# Nanobody substitutions at the surface of an HMA domain

The nanobody covers a surface of an HMA domain-containing protein made up of a helix, a neighbouring strand and adjoining loops. Acidic side chains lie at one end of the helix and along the strand, while small and polar residues, including a histidine, line the helix face. All structures and binding effects described here are computed rather than measured, so experiments could give different results.

Target sequence: MTLALMALKLKVPNIACEDCAAKISNSIHVMEPDAKVDVDVSDKTVTVESAASEESIKQIIVAAGYQIEGY

Starting nanobody: QVQLVESGGGSVQAGGSLRLSCAASGNTDIIKAMGWFRQAPGKEREGVAALNTNSGITYYADSVKGRFTVSLDNAKNTVYLQMNSLKPEDTALYYCAAATIRLSSKRFSTEIFLYWGQGTQVTVSA

Co-folded model of the target and the binder:
Amino acid sequence: MTLALMALKLKVPNIACEDCAAKISNSIHVMEPDAKVDVDVSDKTVTVESAASEESIKQIIVAAGYQIEGY
Amino acid sequence: QVQLVESGGGSVQAGGSLRLSCAASGNTDIIKAMGWFRQAPGKEREGVAALNTNSGITYYADSVKGRFTVSLDNAKNTVYLQMNSLKPEDTALYYCAAATIRLSSKRFSTEIFLYWGQGTQVTVSA
């Protein structure tokens, strides 16, 4: 899935707190330093704008210990 | 990819004031919160003050509320800590930190902050 100008929005139901949000965002930024990441703990969503593929972003989140709904 | 450089530490007598500065450089567009932590010898690093860079909303540890003010100069990507009415208990190594997520409470977990400075010493004499 090639990045267009649109953000990738993912549901990550096991986000529980700011520590979870930080771990997800930090894991993405280690691999993709220029990514724009928004984590909404209340909605349990992660929104990512990155040059990396959707698959790469999803694999980073899974490797950090989080599940993506429908993945 | 983000570098943080603190300055402004030093020695003062109790009741005195100091102003710490932390300049951020590199890919600063990803920074959503900046703040200050401190670590006294033999103690765990603790959060002092932080702010969200977009909204300007600030958070303070109870021990410094009313005495310390955190502020941001967006044009210079520099966060400041104005420390007034300093006490010997404020003696510590002060670290600047930056996070890629917004803060939603006064909870100052070190695990939230991805980027860290080297620290600047503050010593308050009785």
């Amino acid at each position: 899935m090639t990045l267009a100008l649109m953000a990738l929005k993912l549901k990550v139901p096991n986000i529980a707190c700011e520590d979870c949000a930080a771990k997800i965002s930090n894991s993405i930024h280690v691999m993709e330093p220029d990514a724009k990441v928004d984590v909404d703990v209340s909605d349990k969503t992660v929104t990512v704008e990155s040059a990396a593929s959707e698959e790469s972003i999803k694999q980073i989140i899974v490797a950090a210990g989080y599940q993506i709904e429908g993945y | 990819q983000v570098q943080l450089v603190e300055s402004g530490g030093g020695s003062v007598q109790a009741g005195g004031s100091l102003r710490l500065s932390c300049a951020a450089s590199g890919n600063t567009d990803i920074i959503k919160a900046m703040g200050w932590f401190r670590q006294a010898p033999g103690k765990e690093r603790e959060g002092v003050a932080a702010l969200n860079t977009n909204s300007g909303i600030t958070y303070y540890a109870d021990s410094v509320k009313g005495r310390f003010t955190v502020s941001l100069d967006n044009a210079k990507n520099t966060v400041y800590l104005q420390m007034n009415s300093l006490k010997p208990e404020d003696t510590a190594l002060y670290y600047c930190a930056a996070a890629t997520i917004r803060l939603s409470s006064k909870r100052f977990s070190t695990e939230i902050f991805l980027y860290w400075g080297q620290g600047t010493q503050v010593t308050v004499s009785a």

Residues are numbered sequentially along each chain, not by an antibody scheme. Each mutant is built on and compared with the baseline, the best design so far.

## The starting contacts of CDR1 and CDR3

Asn27Ser + Arg107Val leaves predicted affinity about the same, and the starting design remains the baseline. In that design, Asn27 of CDR1 hydrogen-bonds to target Asp34, and Arg107 of CDR3 forms a salt bridge with target Asp19. The mutant has no reliable pose, but valine cannot form a salt bridge, which suggests that this one is dispensable.

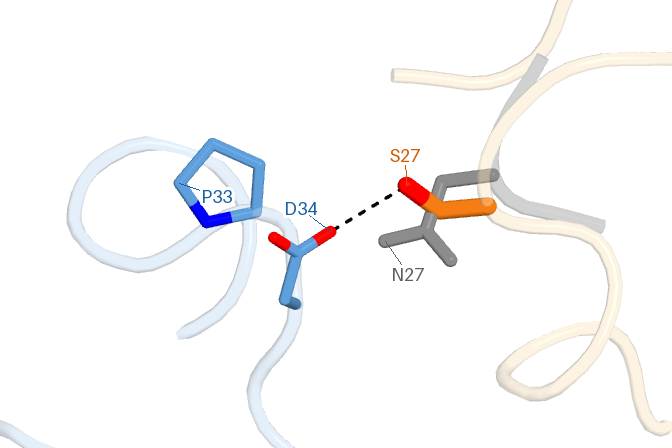
Asn27Ser beside target Pro33 and Asp34, with the old side chain in gray, the new one in orange and target residues in blue. These views use one predicted model apiece and draw its polar contacts as dashes; the description keeps to bonds found in a majority of the models.

With Ile101Asn, predicted affinity decreases. Ile101 in CDR3 rests against Glu18, Ala21 and Ala22 of the target helix. The asparagine cannot be placed with confidence, but losing a nonpolar contact with the alanines is a plausible cost in this background.

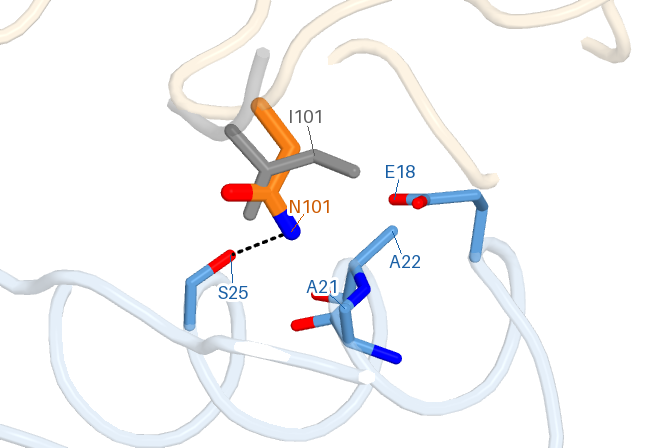
Ile101Asn with target Glu18, Ala21, Ala22 and Ser25.

Ser104Asn + Leu114Tyr, both in CDR3, also decreases predicted affinity. Ser104 hydrogen-bonds to target Glu18 through both backbone and side chain, and Leu114 lies against target Asn26. Either larger replacement might fit poorly, although the new contacts are uncertain.

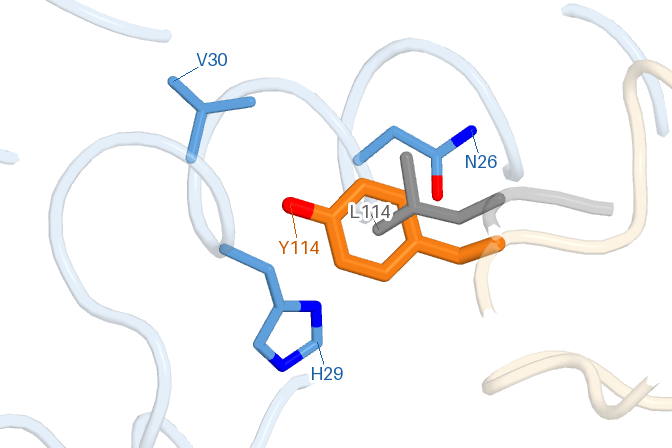
Leu114Tyr with target Asn26, His29 and Val30.

Predicted affinity decreases for Lys32His + Thr100Asn. Lys32 in CDR1 bonds to the backbone of target Val37 and pairs with Asp38, while Thr100 in CDR3 hydrogen-bonds to target Ser25 and touches His29. Histidine is shorter than lysine and mostly neutral, and asparagine lacks threonine's methyl group. Either difference could matter, and the mutant's pose is unresolved.

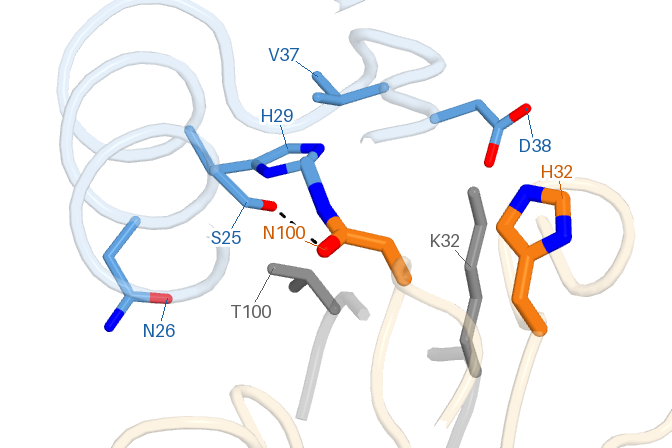
Lys32His and Thr100Asn with target Ser25, His29, Val37 and Asp38.

## CDR3 between the helix and the strand

Ile101Asn + Ser104Gln increases predicted affinity and becomes the baseline. Asn101 gives up isoleucine's helix contacts to lie against target Val39 and hydrogen-bond to its backbone. Gln104 keeps the backbone bond to target Glu18, rests against that residue, and bonds to the backbone of Val39 and Val41. Binder Arg102 gains a salt bridge with target Asp40 and binder Glu111 meets target Asp19, while the nanobody's Lys32 and Arg107 lose their salt bridges. Since Ile101Asn alone is unfavorable, the longer glutamine may set the loop where both amides can reach the target backbone.

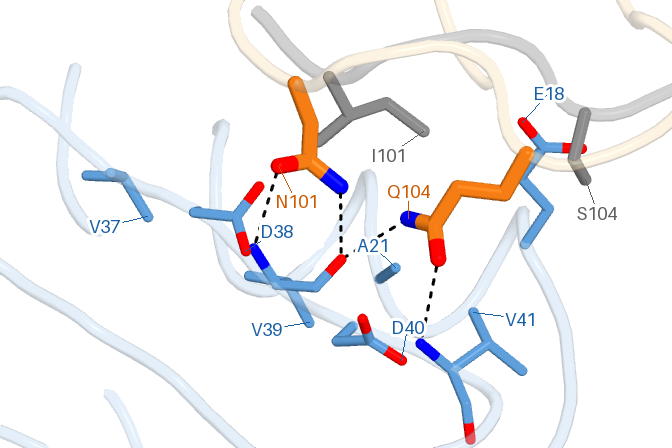
Ile101Asn and Ser104Gln with target Glu18, Ala21 and Val37 through Val41.

Thr100Val brings a large increase in predicted affinity and is carried forward. In the baseline, threonine hydrogen-bonds to target Ser25, Asn26 and His29. Valine, similar in shape but with a methyl in place of the hydroxyl, simply packs against Ser25 and His29. Binder Leu114 and Tyr115 now also touch His29, and Tyr115 hydrogen-bonds to it. Closer packing around the histidine apparently outweighs the lost bonds.

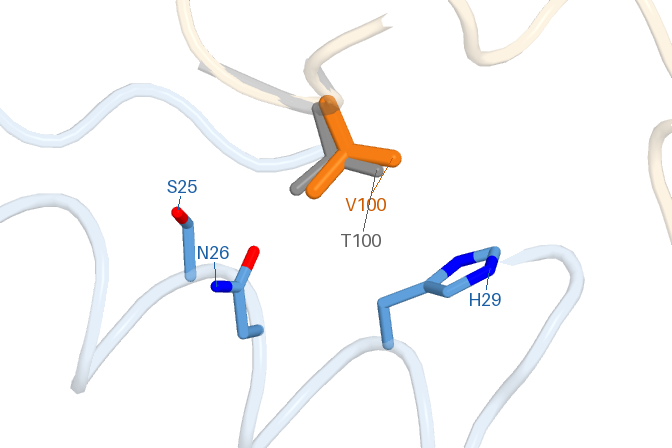
Thr100Val with target Ser25, Asn26 and His29.

Glu111Asn makes little difference to predicted affinity and is not retained. The CDR3 glutamate lies against target Asp19, whereas asparagine hydrogen-bonds to it. Removing a like charge looks helpful, so the contacts do not explain the neutral result.

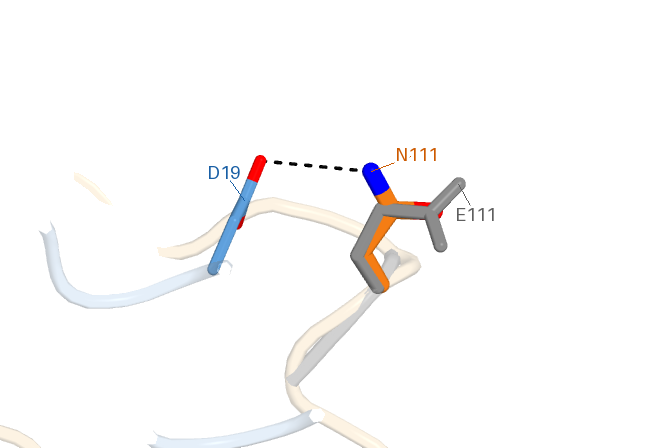
Glu111Asn with target Asp19.

Val100Thr + Asn101Ile, which restores two starting residues, sharply decreases predicted affinity. Thr100 regains its bond to target Ser25, and Ile101 returns to target Ala21 and Ala22 at the expense of the Val39 backbone bond. Target His29 loses its contact with binder Leu114 and its bond to binder Tyr115, and binder Glu111 sits near the like charge of target Asp19. Both reversions may contribute.

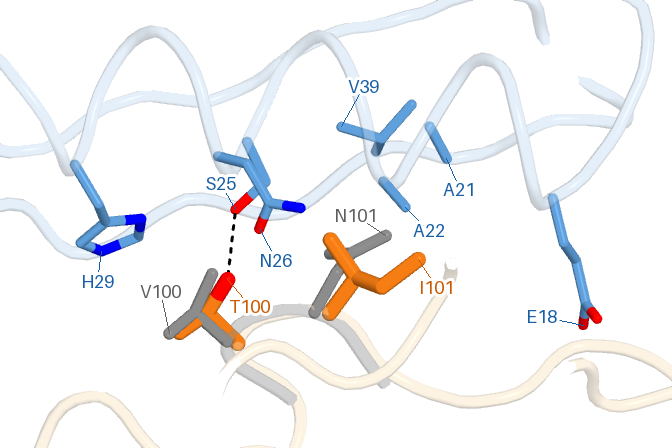
Val100Thr and Asn101Ile with target Ala21, Ala22, Ser25, His29 and Val39.

## The ends of the helix and the adjoining loops

For Glu111Trp + Leu114Gln, predicted affinity decreases greatly. In the baseline, Glu111 touches target Asp19 and Leu114 covers target Asn26 and His29. No dependable pose emerges, but tryptophan may be too bulky, and glutamine may weaken a nonpolar contact.

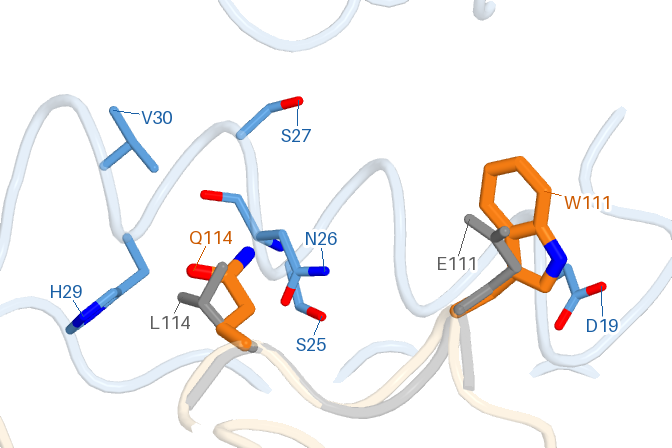
Glu111Trp and Leu114Gln laid onto the baseline pose, with target Asp19, Asn26 and His29.

A large decrease in predicted affinity also follows Ser105Arg + Glu111Tyr. Ser105 in CDR3 holds target Glu18 through backbone and side-chain hydrogen bonds, and Glu111 adjoins target Asp19. Arginine would complement these acids in charge, so crowding by either large residue is a possible cause, though the mutant's geometry is uncertain.

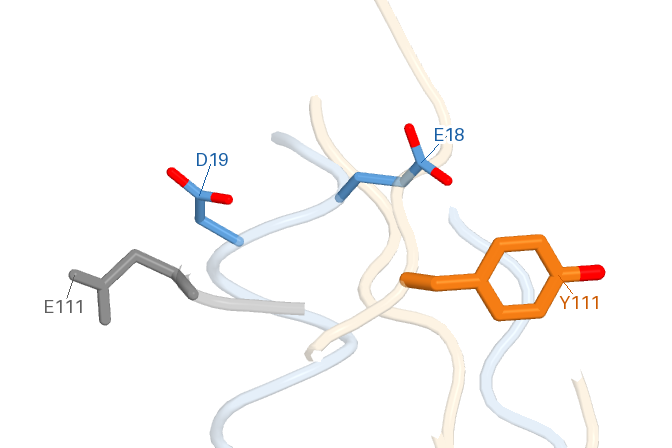
Glu111Tyr laid onto the baseline pose, with target Glu18 and Asp19.

Predicted affinity increases with Ile30Val + Glu111Asn, and both substitutions enter the baseline. In CDR1, the smaller Val30 keeps isoleucine's contact with target His29 and adds one with Asp34. Asn111 both touches and hydrogen-bonds to target Asp19. Because Glu111Asn alone is neutral, the gain probably comes from Val30, by itself or together with Asn111.

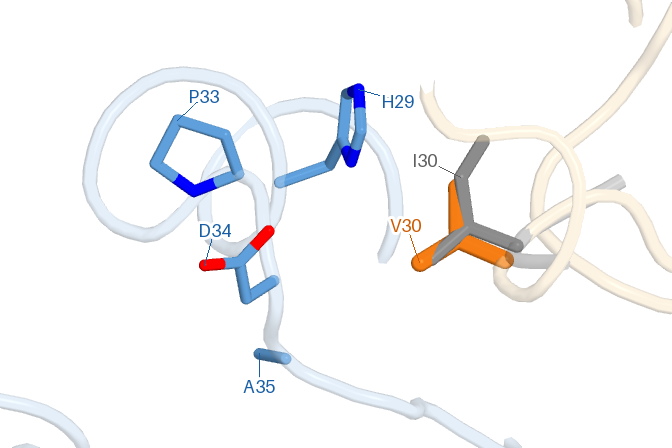
Ile30Val with target His29, Pro33, Asp34 and Ala35.

Asp29Val + Gln104Arg strongly decreases predicted affinity. Binder Asp29, in CDR1, only grazes target Lys36, whereas Gln104 links target Glu18 to the backbone of Val39 and Val41. Arginine may be unable to reproduce that link, but the pose is unreliable and neither substitution is tested alone.

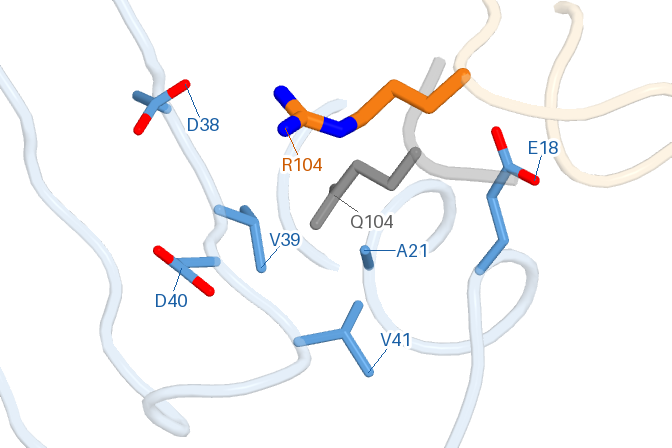
Gln104Arg with target Glu18, Ala21 and Asp38 through Val41.

With Asn101Ile + Ser109Asp, predicted affinity decreases steeply. Asn101 touches target Ser25 and bonds to the Val39 backbone, and Ser109 in CDR3 hydrogen-bonds to target Asp19. The new contacts are undetermined, but an isoleucine side chain cannot hydrogen-bond, and aspartate would probably repel Asp19.

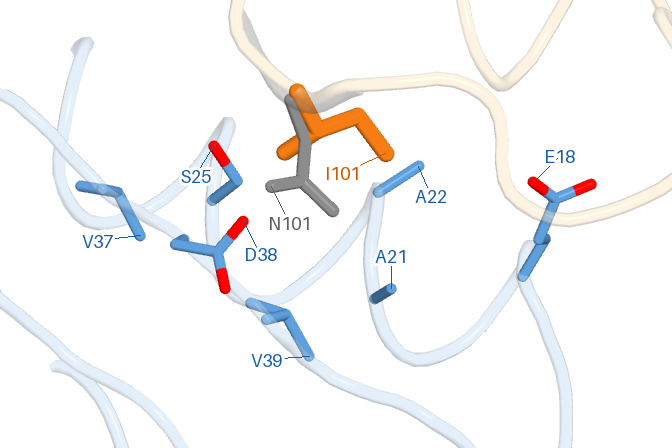
Asn101Ile with target Ala21, Ala22, Ser25 and Val39.

Gln104Glu + Tyr115Leu produces a large decrease in predicted affinity. Unlike glutamine, charged glutamate cannot donate side-chain hydrogen bonds to the target backbone, and it would sit near target Glu18 and Asp40. Leucine lacks the ring and hydroxyl of Tyr115, which packs against and bonds to target His29. Both explanations are inferences, as the mutant cannot be positioned reliably.

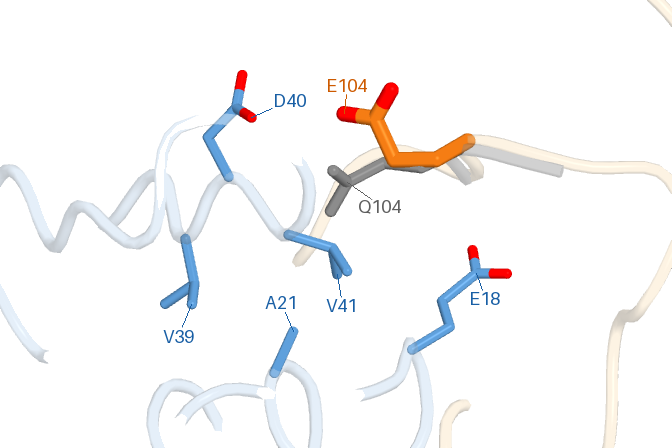
Gln104Glu laid onto the baseline pose, with target Glu18, Val39, Asp40 and Val41.

Predicted affinity decreases markedly for Asn27Leu + Leu103Asn. Asn27 hydrogen-bonds to target Asp34 and the backbone of Pro33, which a leucine side chain cannot do. Leu103 only brushes target Glu18, though it might help shape CDR3. The mutant's binding mode is unclear, and either change could be responsible.

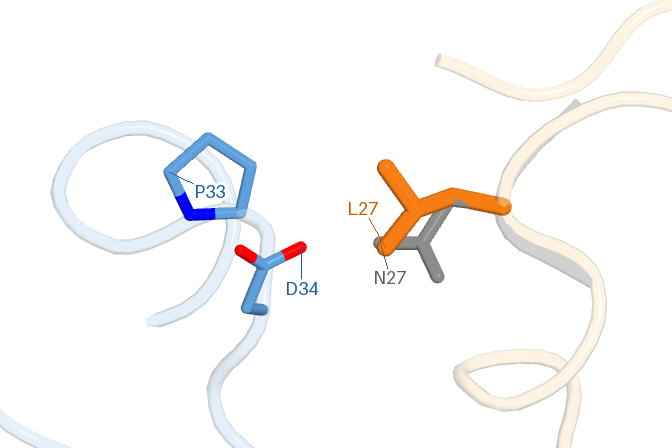
Asn27Leu laid onto the baseline pose, with target Pro33 and Asp34.

## Along the helix face

Ile112Leu + Leu114Ile increases predicted affinity, and this CDR3 pair is kept. Leu112 retains contact with target Glu18 but leaves Ala22, and Ile114 retains target Asn26 but leaves His29. Binder Asn111 also loses its bond to target Asp19. These losses do not account for the gain, although altered branching may suit the loop's shape.

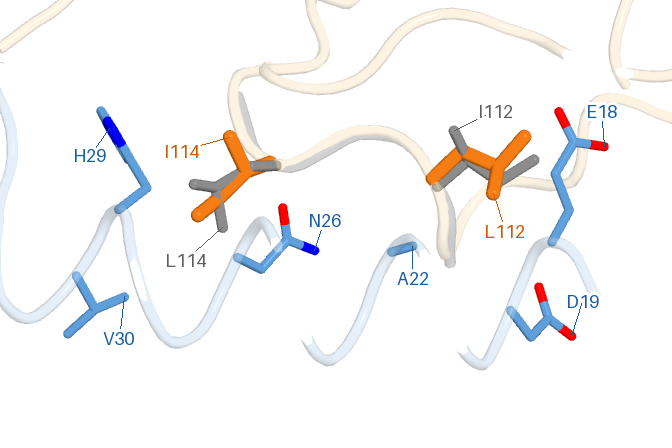
Ile112Leu and Leu114Ile with target Glu18, Ala22, Asn26 and His29.

Tyr115His leaves predicted affinity essentially unchanged, so tyrosine stays. Both residues pack against target His29 and hydrogen-bond to it, suggesting that either polar aromatic ring serves here.

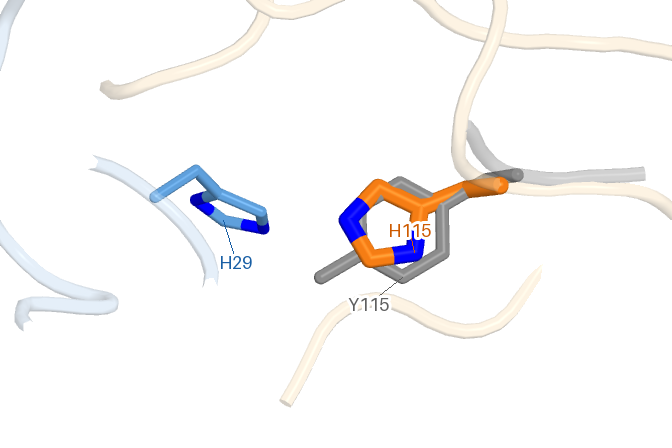
Tyr115His with target His29.

Predicted affinity also holds steady with Asn54Gly + Tyr115His, and the baseline stands. His115 again preserves the contacts with target His29. Position 54, in CDR2, makes no consistent target contact as either asparagine or glycine, which fits its apparent tolerance.

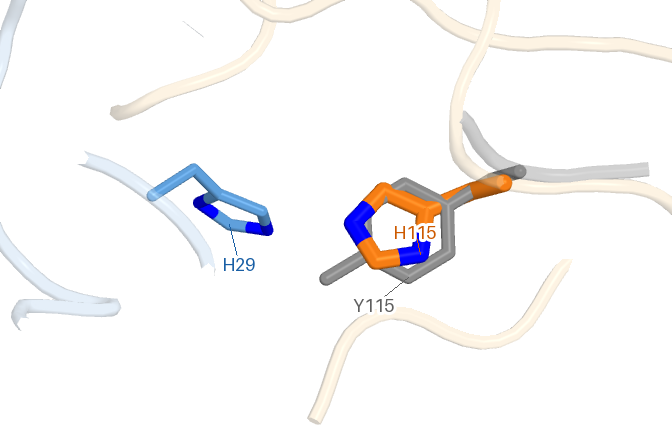
Tyr115His in the double mutant, with target His29.

Asn27Arg + Val100Leu greatly decreases predicted affinity. Arg27 forms a salt bridge with target Asp34 but gives up the bond to the Pro33 backbone. Leu100 touches target His29 but no longer Ser25. Binder Val30, Asn101 and Tyr115 lose their packing against target Asp34, Ser25 and His29, respectively, as if one or both larger side chains displace their neighbours.

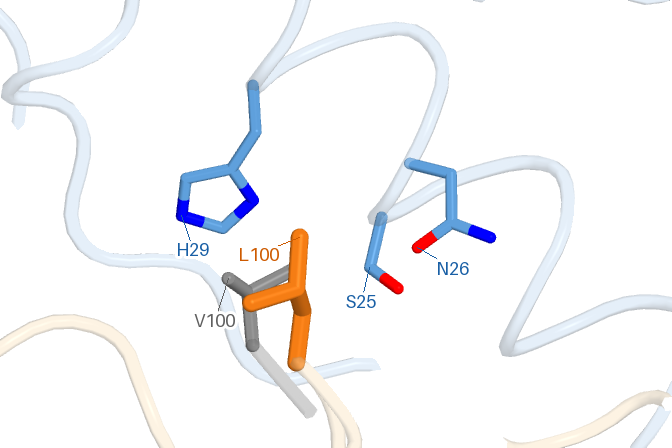
Val100Leu with target Ser25, Asn26 and His29.

## The whole interface

The best design carries Ile30Val + Thr100Val + Ile101Asn + Ser104Gln + Glu111Asn + Ile112Leu + Leu114Ile. Its predicted affinity is far above that of the starting nanobody, and its interface is modelled with confidence.

Final nanobody: QVQLVESGGGSVQAGGSLRLSCAASGNTDVIKAMGWFRQAPGKEREGVAALNTNSGITYYADSVKGRFTVSLDNAKNTVYLQMNSLKPEDTALYYCAAAVNRLQSKRFSTNLFIYWGQGTQVTVSA

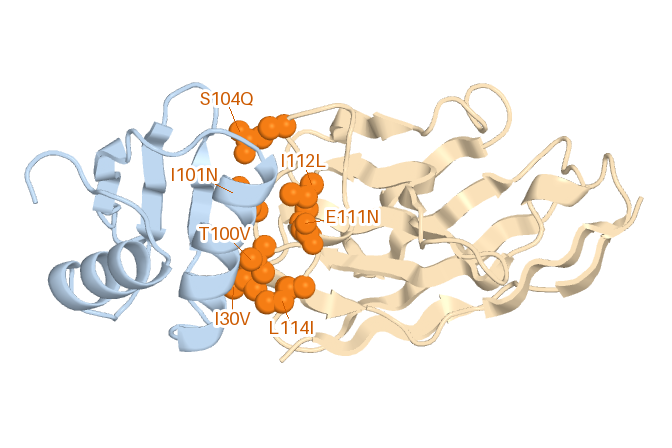
The final complex, with the target in pale blue, the nanobody in pale orange and side chains that differ from the start as orange spheres.

Along the target helix, the predictions favor compact nonpolar packing. The clearest case is valine at binder position 100, against target Ser25 and His29. It is accompanied by tyrosine or histidine at 115, leucine at 112 and isoleucine at 114, with valine at 30 beside the adjoining loop. Toward the strand, they favor Asn101 and Gln104 together, two amides that bond to the target backbone at Val39 and Val41.

The favored design also keeps a set of polar contacts: binder Asn27 with target Pro33 and Asp34, binder Lys32 with the target Val37 backbone, binder Arg102 with target Asp38 and Asp40, and binder Ser105 and Ser109 with target Glu18 and Asp19. Their individual contributions are not isolated, and serine appears tolerable at 27 in the starting background.

The predictions disfavor mutants with bulky aromatics at binder position 111, acids at 104 or 109, arginine at 27, 104 or 105, leucine at 27, 100 or 115, or a return to isoleucine at 101 once Gln104 is present. These cautions all come from paired substitutions. Together they suggest that, despite its acidic surface, this target is better matched by close fit and backbone hydrogen bonds than by added positive charge.